Mutating an antibody Fv against a Streptomyces peptidase inhibitor

The target is a peptidase inhibitor from Streptomyces: MARHRLTLAALGAALAVGSALSTGSGTAAAAPAGVQAAWDGCDVGDICVYTGANGTGSVCAWDGDDPDWTSGNIRCSWAESKNVVSIWNRGTGGAGTLRHVKFYKKANYQDYYGCAAQGFKGNTGPDAGSSLRSHKWVTSC

The starting Fv, with heavy (HC) and light (LC) chains each numbered sequentially: VH: QVQLVQSGAEVKKPGASVKVSCKASGYTFTYYVMHWVRQAPGQGLEWMGEISPENGGTNYNEKFKSRVTMTRDTSTSTVYMELSSLRSEDTAVYYCARNGPHGPTLLWGQGTTVTVSS VL: DIQMTQSPSSLSASVGDRVTITCRASQGIDDYLAWYQQKPGKAPKLLIYSAKKLQTGVPSRFSGSGSGTDFTFTISSLQPEDIATYYCQQQLSLPWTFGQGTKLEIK

In silico complex, binder last:
């Protein structure tokens, strides 16, 4: 795994202050093996995270909260070995519903990392991504 | 096994109110938005609104906003839809529906027939 | 509001026929579209979500296509148990809206 610092001009937002644009299709949860097309594997209504920029690499996807990506009903097979580099929030709820997603570096919603607003489709920042371990749907970032 | 079980049929007079219940089981009640959709006899499907069971927040179709109230009780995993000032055109089957486990697709209760007769 | 125009409103076909139903959105909805089957006296049943994805347990004769504003639902070889009314629905923005339905009958 190369740890290259990419200076991505203009995206501007780490997930901590992310903004959103959206489109795409989805996939089933749990540790999917490699994804070939950009933003593949993300169904409408899911929160999806990728190991590569711009929706490339391996994907994990959820339609609900996950207090620990490495255990439970849905396991993200690469969560312990690879960083999240891009994110797509395909949530469809209206204002005031659980439509945004907060991410955390530790299980059980500990060590807050940032929030993907509904519709966010983009990279986690100019640096290599972050190792994340839990997420929850929230009403506001 | 996800189940949405609704209250029984209702017969009401114009001007009255009706409150339909939808009890959820088989999943974590607070994780998923619940929707209400109605269908008048021989007609199509009409979305009435949604409720987040986590905090009780609602979004209503403007058509119904002045007459509809959606609530929930997390201790019984139940949502309610109340429609007031009933008219004969409110005669319909009322469905609750939850988003699917893989997206926003709706999984439906069995329906509750409400008849408003003048 | 996003209007969903479904076509035709009814159709009659024979067992084994290929059946096609279309749905048009009044503005772009990407792939935020579902197809439902409703049999008389029953709740609607999800067949297809994300415009093209077949719900688990749904026979492979059902399929969906399209993106943006124009969508197609297809039954590749009509079976007797497919008598139903079919609805498209958009879930991009509130209010969620449905097509008016297509009533499918067997000759």
């Amino acid at each position: 795994m190369a740890r290259h610092r990419l200076t991505l001009a203009a995206l501007g937002a780490a997930l901590a202050v992310g903004s959103a644009l959206s489109t795409g299709s989805g996939t089933a949860a749990a540790a999917p093996a490699g994804v070939q097309a950009a933003w593949d594997g993300c169904d409408v209504g899911d929160i999806c995270v990728y190991t590569g920029a711009n929706g490339t690499g391996s994907v994990c996807a959820w339609d609900g909260d996950d207090p620990d990506w490495t255990s439970g009903n849905i396991r993200c097979s690469w969560a312990e070995s690879k960083n999240v580099v891009s994110i797509w929030n395909r949530g469809t709820g209206g204002a005031g519903t659980l439509r945004h997603v907060k991410f955390y570096k530790k299980a059980n919603y500990q060590d807050y990392y940032g929030c993907a607003a509904q519709g966010f489709k983009g990279n986690t920042g100019p640096d290599a991504g972050s190792s994340l371990r839990s997420h929850k749907w929230v009403t506001s970032c | 096994q996800v189940q949405l079980v609704q209250s029984g049929a209702e017969v009401k007079k114009p001007g009255a109110s009706v409150k339909v219940s939808c009890k959820a089981s088989g999943y974590t009640f607070t994780y998923y938005v619940m929707h209400w959709v109605r269908q008048a006899p021989g007609q199509g499907l009409e979305w009435m609104g949604e409720i987040s069971p986590e905090n009780g927040g609602t979004n209503y179709n403007e058509k119904f906003k002045s007459r509809v109230t959606m609530t929930r009780d997390t201790s019984t995993s139940t949502v309610y839809m109340e429609l007031s000032s009933l008219r004969s055109e409110d005669t319909a089957v009322y469905y609750c529906a939850r988003n699917g486990p893989h997206g926003p697709t709706l999984l439906w209760g069995q329906g509750t027939t409400v008849t408003v007769s003048s | 509001d996003i209007q969903m125009t479904q076509s035709p409103s009814s159709l009659s076909a024979s067992v084994g026929d290929r059946v096609t139903i279309t749905c048009r959105a009044s503005q772009g909805i990407d792939d935020y579209l579902a197809w439902y089957q409703q049999k008389p006296g029953k709740a609607p049943k999800l067949l297809i979500y994300s415009a093209k994805k077949l719900q688990t347990g749904v026979p492979s004769r059902f399929s969906g296509s399209g993106s943006g504003t124009d969508f197609t639902f297809t039954i590749s070889s009509l079976q007797p148990e497919d008598i139903a009314t079919y609805y498209c629905q958009q879930q991009l923005s509130l209010p969620w809206t449905f097509g008016q339905g297509t009533k499918l009958e067997i000759k």

Nothing here is measured; every structure and outcome is a computed prediction.

Round 1. Do HC P104→S and LC D31→S damage binding relative to the starting design, our first template?

Prediction: They do; binding suffers badly. In the template, HC P104 rests against target V44 and T92, and LC D31 forms a salt bridge with target R90. The variant has no reliable pose. Serine supplies neither ring nor charge, so either loss could be responsible.

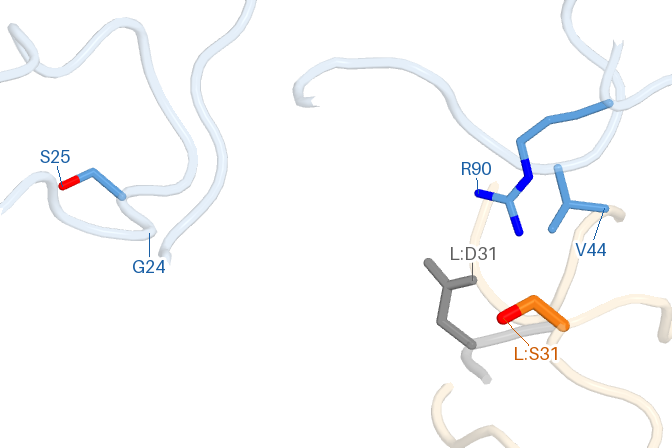
LC D31→S near target V44 and R90, with the old side chain gray, the new one orange and target residues blue. In every panel, a dashed line is a polar contact in that particular model; the description keeps to bonds found in a majority of the models.

Round 2. Does a variant with HC E54→Q and LC D31→N bind better or worse than the template?

Prediction: Far worse, with no dependable placement on the target. HC E54 only grazes target L98, so suspicion falls on neutralizing LC D31, the partner of target R90, although the paired mutations cannot prove it.

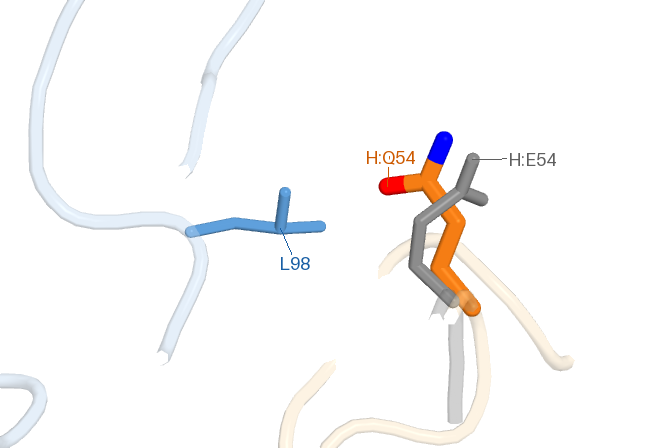
HC E54→Q near target L98, with the variant overlaid on the template's pose.

Round 3. If we make HC G57→A and LC Y49→L, do we lose affinity?

Prediction: No, we gain it. HC G57 has no steady contact, whereas alanine meets target G96, plausibly because a methyl group fits against the exposed glycine backbone. At framework position LC 49, leucine lies against target D43 as tyrosine does. Either may help, and both join the template.

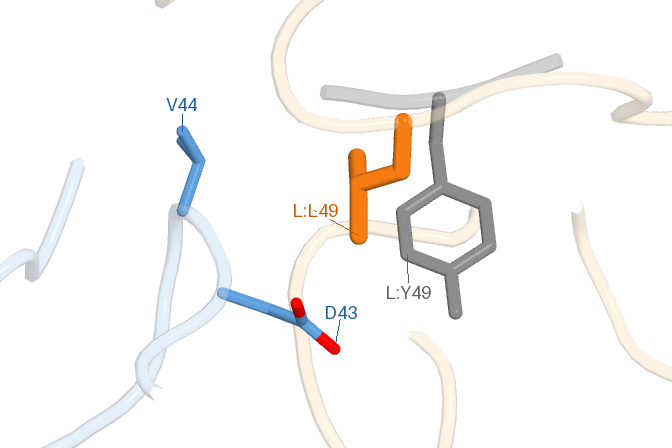
LC Y49→L beside target D43 and V44.

Round 4. Should I expect HC T30→M and HC H102→Y to leave binding intact, or change it?

Prediction: Change it, for the worse. HC 30 just brushes target L98 either way. In CDR-H3, tyrosine leans on target D63 but lacks the hydrogen bond that the HC H102 backbone makes to it, and HC P104 loses contact with target V44. The larger ring may displace the loop.

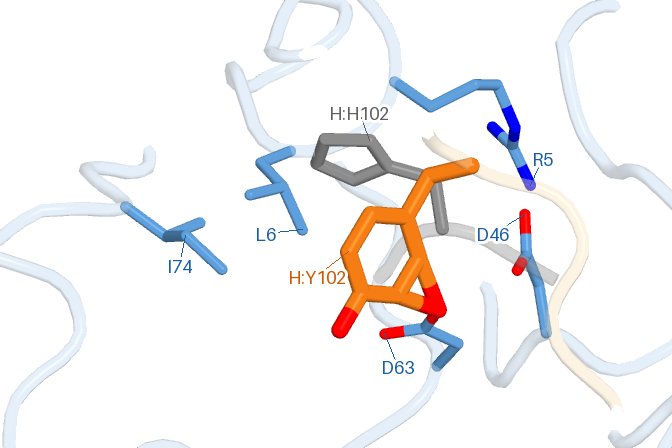
HC H102→Y with target D46, D63 and I74.

Round 5. Would you let me know whether HC N55→D with LC K53→R improves on the template?

Prediction: No, it is a large step backward, leaving the pose uncertain. HC N55 hydrogen-bonds to the backbone of target G96, and LC K53 pairs with the charge of target D43. Aspartate lacks asparagine's donor group, while arginine keeps the charge but alters the shape; either could spoil the fit.

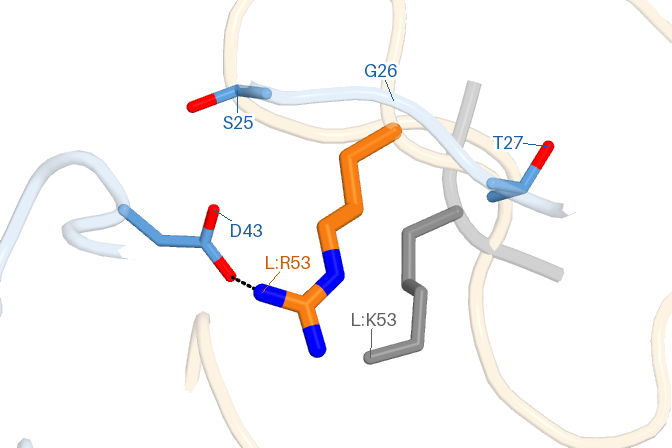
LC K53→R with target T27 and D43.

Round 6. Would HC H102→P and LC K53→R likely compromise the binder's hold?

Prediction: Yes, likely severely, and no trustworthy pose emerges. Proline has no backbone NH and restricts the loop, which could cost HC 102 its hydrogen bond to target D63. LC K53→R may again disturb the salt bridge to target D43, but its effect is not isolated.

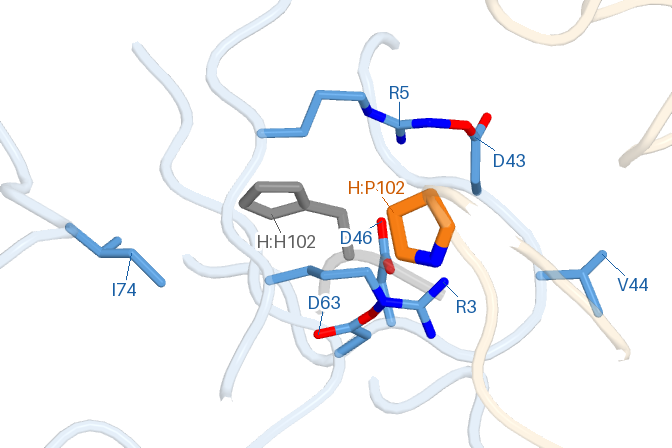
HC H102→P among target D43, V44, D46 and D63.

Round 7. Do HC H102→K and LC Y32→F damage binding?

Prediction: They do; binding falls sharply. In the template, LC Y32 nestles against target V44, R90 and T92, and the HC H102 backbone bonds to target D63. The missing tyrosine hydroxyl or the flexible lysine might be responsible, but without a reliable pose the contacts cannot tell us.

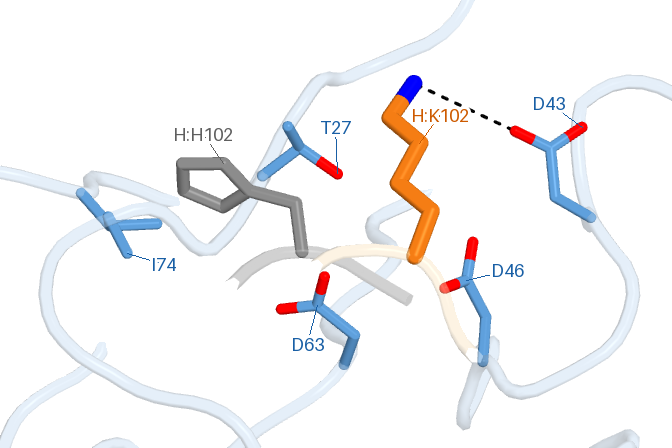
HC H102→K near target D43, D46 and D63.

Round 8. Before ordering a variant with HC S52→Y and HC G100→R, should I expect better or worse binding?

Prediction: Better; binding improves. HC S52 touches target T97, while tyrosine also reaches target L98. HC G100 scarcely meets target D63, while arginine forms salt bridges with target D46 and D63. HC Y31 also gains a hydrogen bond to target D65 and contact with target L98. Added nonpolar contact and complementary charge may both contribute, and both mutations enter the template.

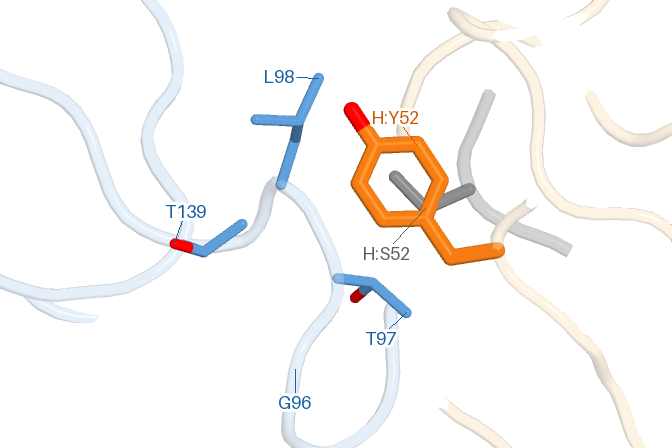
HC S52→Y beside target G96, T97, L98 and T139.

Round 9. If we make HC Y52→H and HC N59→L, do we lose affinity?

Prediction: Yes, affinity falls steeply, and the binder cannot be placed with confidence. Histidine offers target T97 and L98 a smaller, more polar ring. HC N59 sits against target G94 and hydrogen-bonds to the backbone of target A95, a bond leucine's side chain cannot make. Either change could explain the fall.

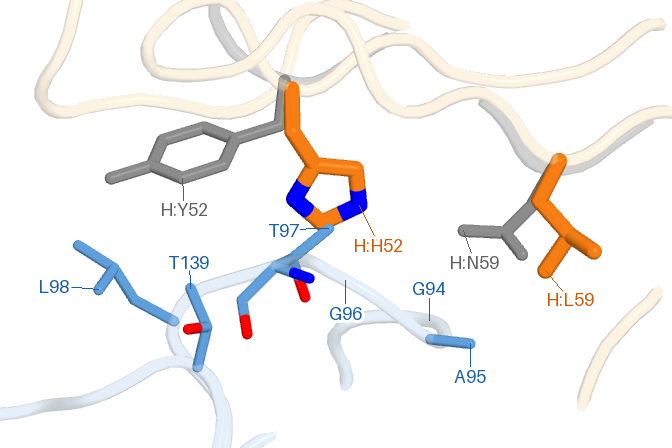
HC Y52→H and HC N59→L overlaid on the template's pose, along target G94 to L98.

Round 10. Should I expect HC E50→H and HC N59→P to preserve binding, or change it?

Prediction: Change it, much for the worse. Histidine keeps the hydrogen bond from HC 50 to the backbone of target G94. Proline still touches that glycine but drops the bond to target A95. HC Y31 also loses target L98, and HC H102 its hydrogen bond to target W137, suggesting disruption beyond CDR-H2.

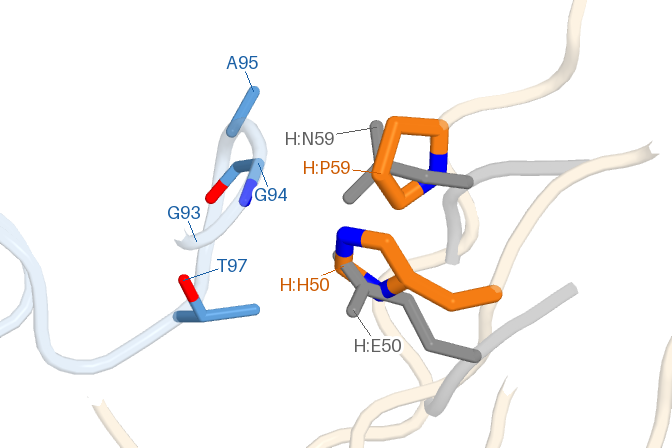
HC E50→H and HC N59→P with target G93, G94, A95 and T97.

Round 11. Could you tell me whether HC R100→M with HC H102→S is an improvement?

Prediction: No, a step backward. Methionine gives up the salt bridges to target D46 and D63. In this template, HC H102 touches target L98 and W137 and hydrogen-bonds to both, with L98 through that residue's backbone. Serine retains only the W137 contact and the main-chain bonds to target T92. A new contact between HC Y52 and target T139 apparently cannot compensate.

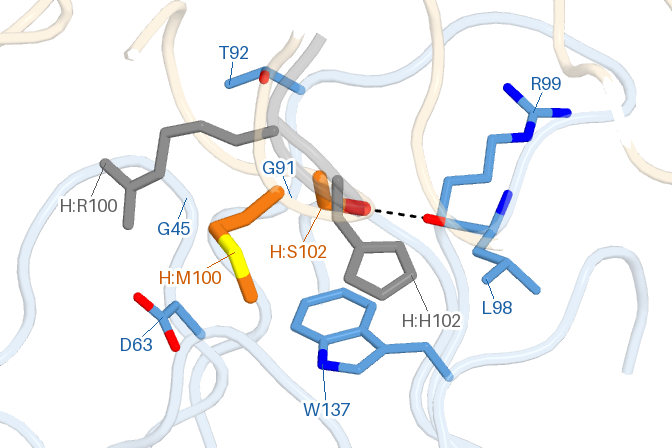
HC R100→M and HC H102→S among target D63, T92, L98 and W137.

Round 12. Would HC N55→H and HC N59→Y likely loosen the binder's hold?

Prediction: Yes, probably by a lot, and the pose is unresolved. The two asparagines hydrogen-bond to the target backbone at G96 and A95, respectively. Bulkier rings may be unable to reproduce that close fit.

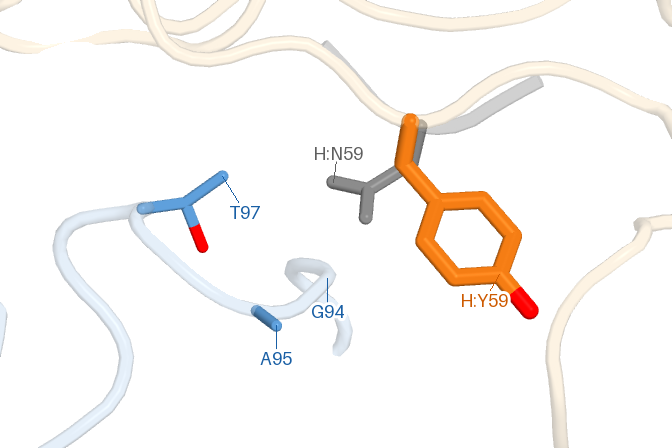
HC N59→Y near target G94, A95 and T97.

Round 13. Do HC R100→H and HC G103→T damage binding?

Prediction: They don't; binding is about the same, and the template stays. Histidine loses the salt bridges to target D46 and D63. Threonine skims target G45 and T92 as glycine does, plus V44 and D63. HC Y31 and HC H102 lose hydrogen bonds, but HC P104 gains contact with target T92 and LC S50 with target V44. These gains may offset the losses, or the salt bridges may matter little.

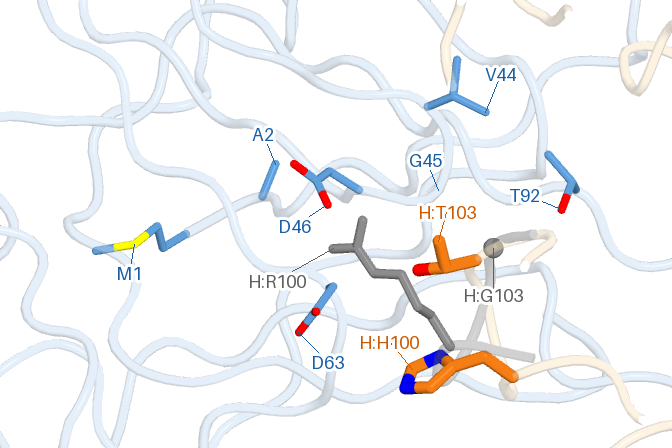
HC R100→H and HC G103→T with target V44, G45, D46, D63 and T92.

Round 14. Does a variant with HC N99→S and HC G103→S bind better or worse than the template?

Prediction: Better, and both mutations are kept. Their own contacts do not explain it: before and after, HC 99 has no steady partner and HC 103 only grazes target G45 and T92. CDR-H3 may instead settle differently, since HC P101 gains a backbone hydrogen bond to target T97 and contact with target L98, while HC H102 bonds to the backbone of target G45. Meanwhile, HC Y31 loses its bond to target D65 and contact with target L98, and HC R100 its salt bridge to target D46.

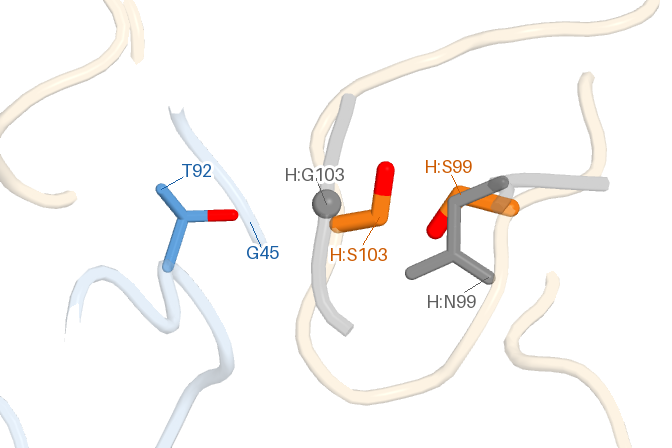
HC N99→S and HC G103→S with target G45 and T92.

The best design carries HC S52→Y, G57→A, N99→S, G100→R and G103→S with LC Y49→L. Its interface is confidently modelled, and it is predicted to bind far better than the start: VH: QVQLVQSGAEVKKPGASVKVSCKASGYTFTYYVMHWVRQAPGQGLEWMGEIYPENGATNYNEKFKSRVTMTRDTSTSTVYMELSSLRSEDTAVYYCARSRPHSPTLLWGQGTTVTVSS VL: DIQMTQSPSSLSASVGDRVTITCRASQGIDDYLAWYQQKPGKAPKLLILSAKKLQTGVPSRFSGSGSGTDFTFTISSLQPEDIATYYCQQQLSLPWTFGQGTKLEIK

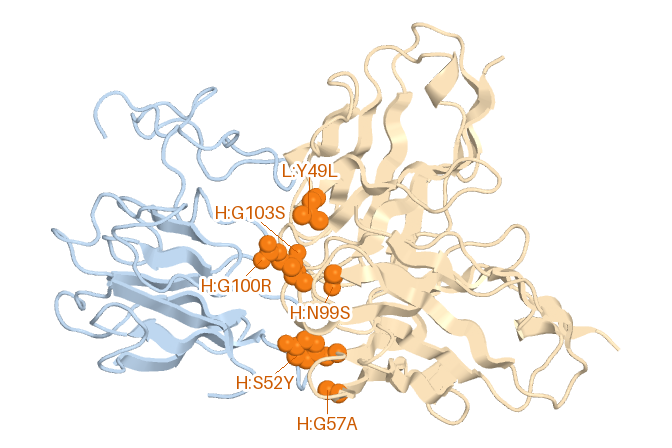
The final complex, with the target pale blue, the binder pale orange and side chains that differ from the start as orange spheres.

The predictions favor a close fit to the target loop from G94 to L98. Its backbone takes hydrogen bonds from polar HC E50, N55 and N59. Small HC A57 meets target G96, HC V33 meets target T97, and aromatic HC Y52 covers target T97 and L98.

In CDR-H3, they favor prolines at HC 101 and 104, serines at HC 99 and 103, and histidine at HC 102, which reaches target G45, D63, T92 and W137. HC R100 ends up bonding to the backbone of target D63, and its salt bridges appear dispensable. On the light chain, they favor acidic LC D31 opposite target R90, basic LC K53 opposite target D43, and LC Y32 and S50 against target V44.

They disfavor variants that neutralize LC D31, replace HC H102, exchange the asparagines at HC 55 and 59, or carry LC K53→R. Because every round pairs two mutations, each single-position preference remains an inference.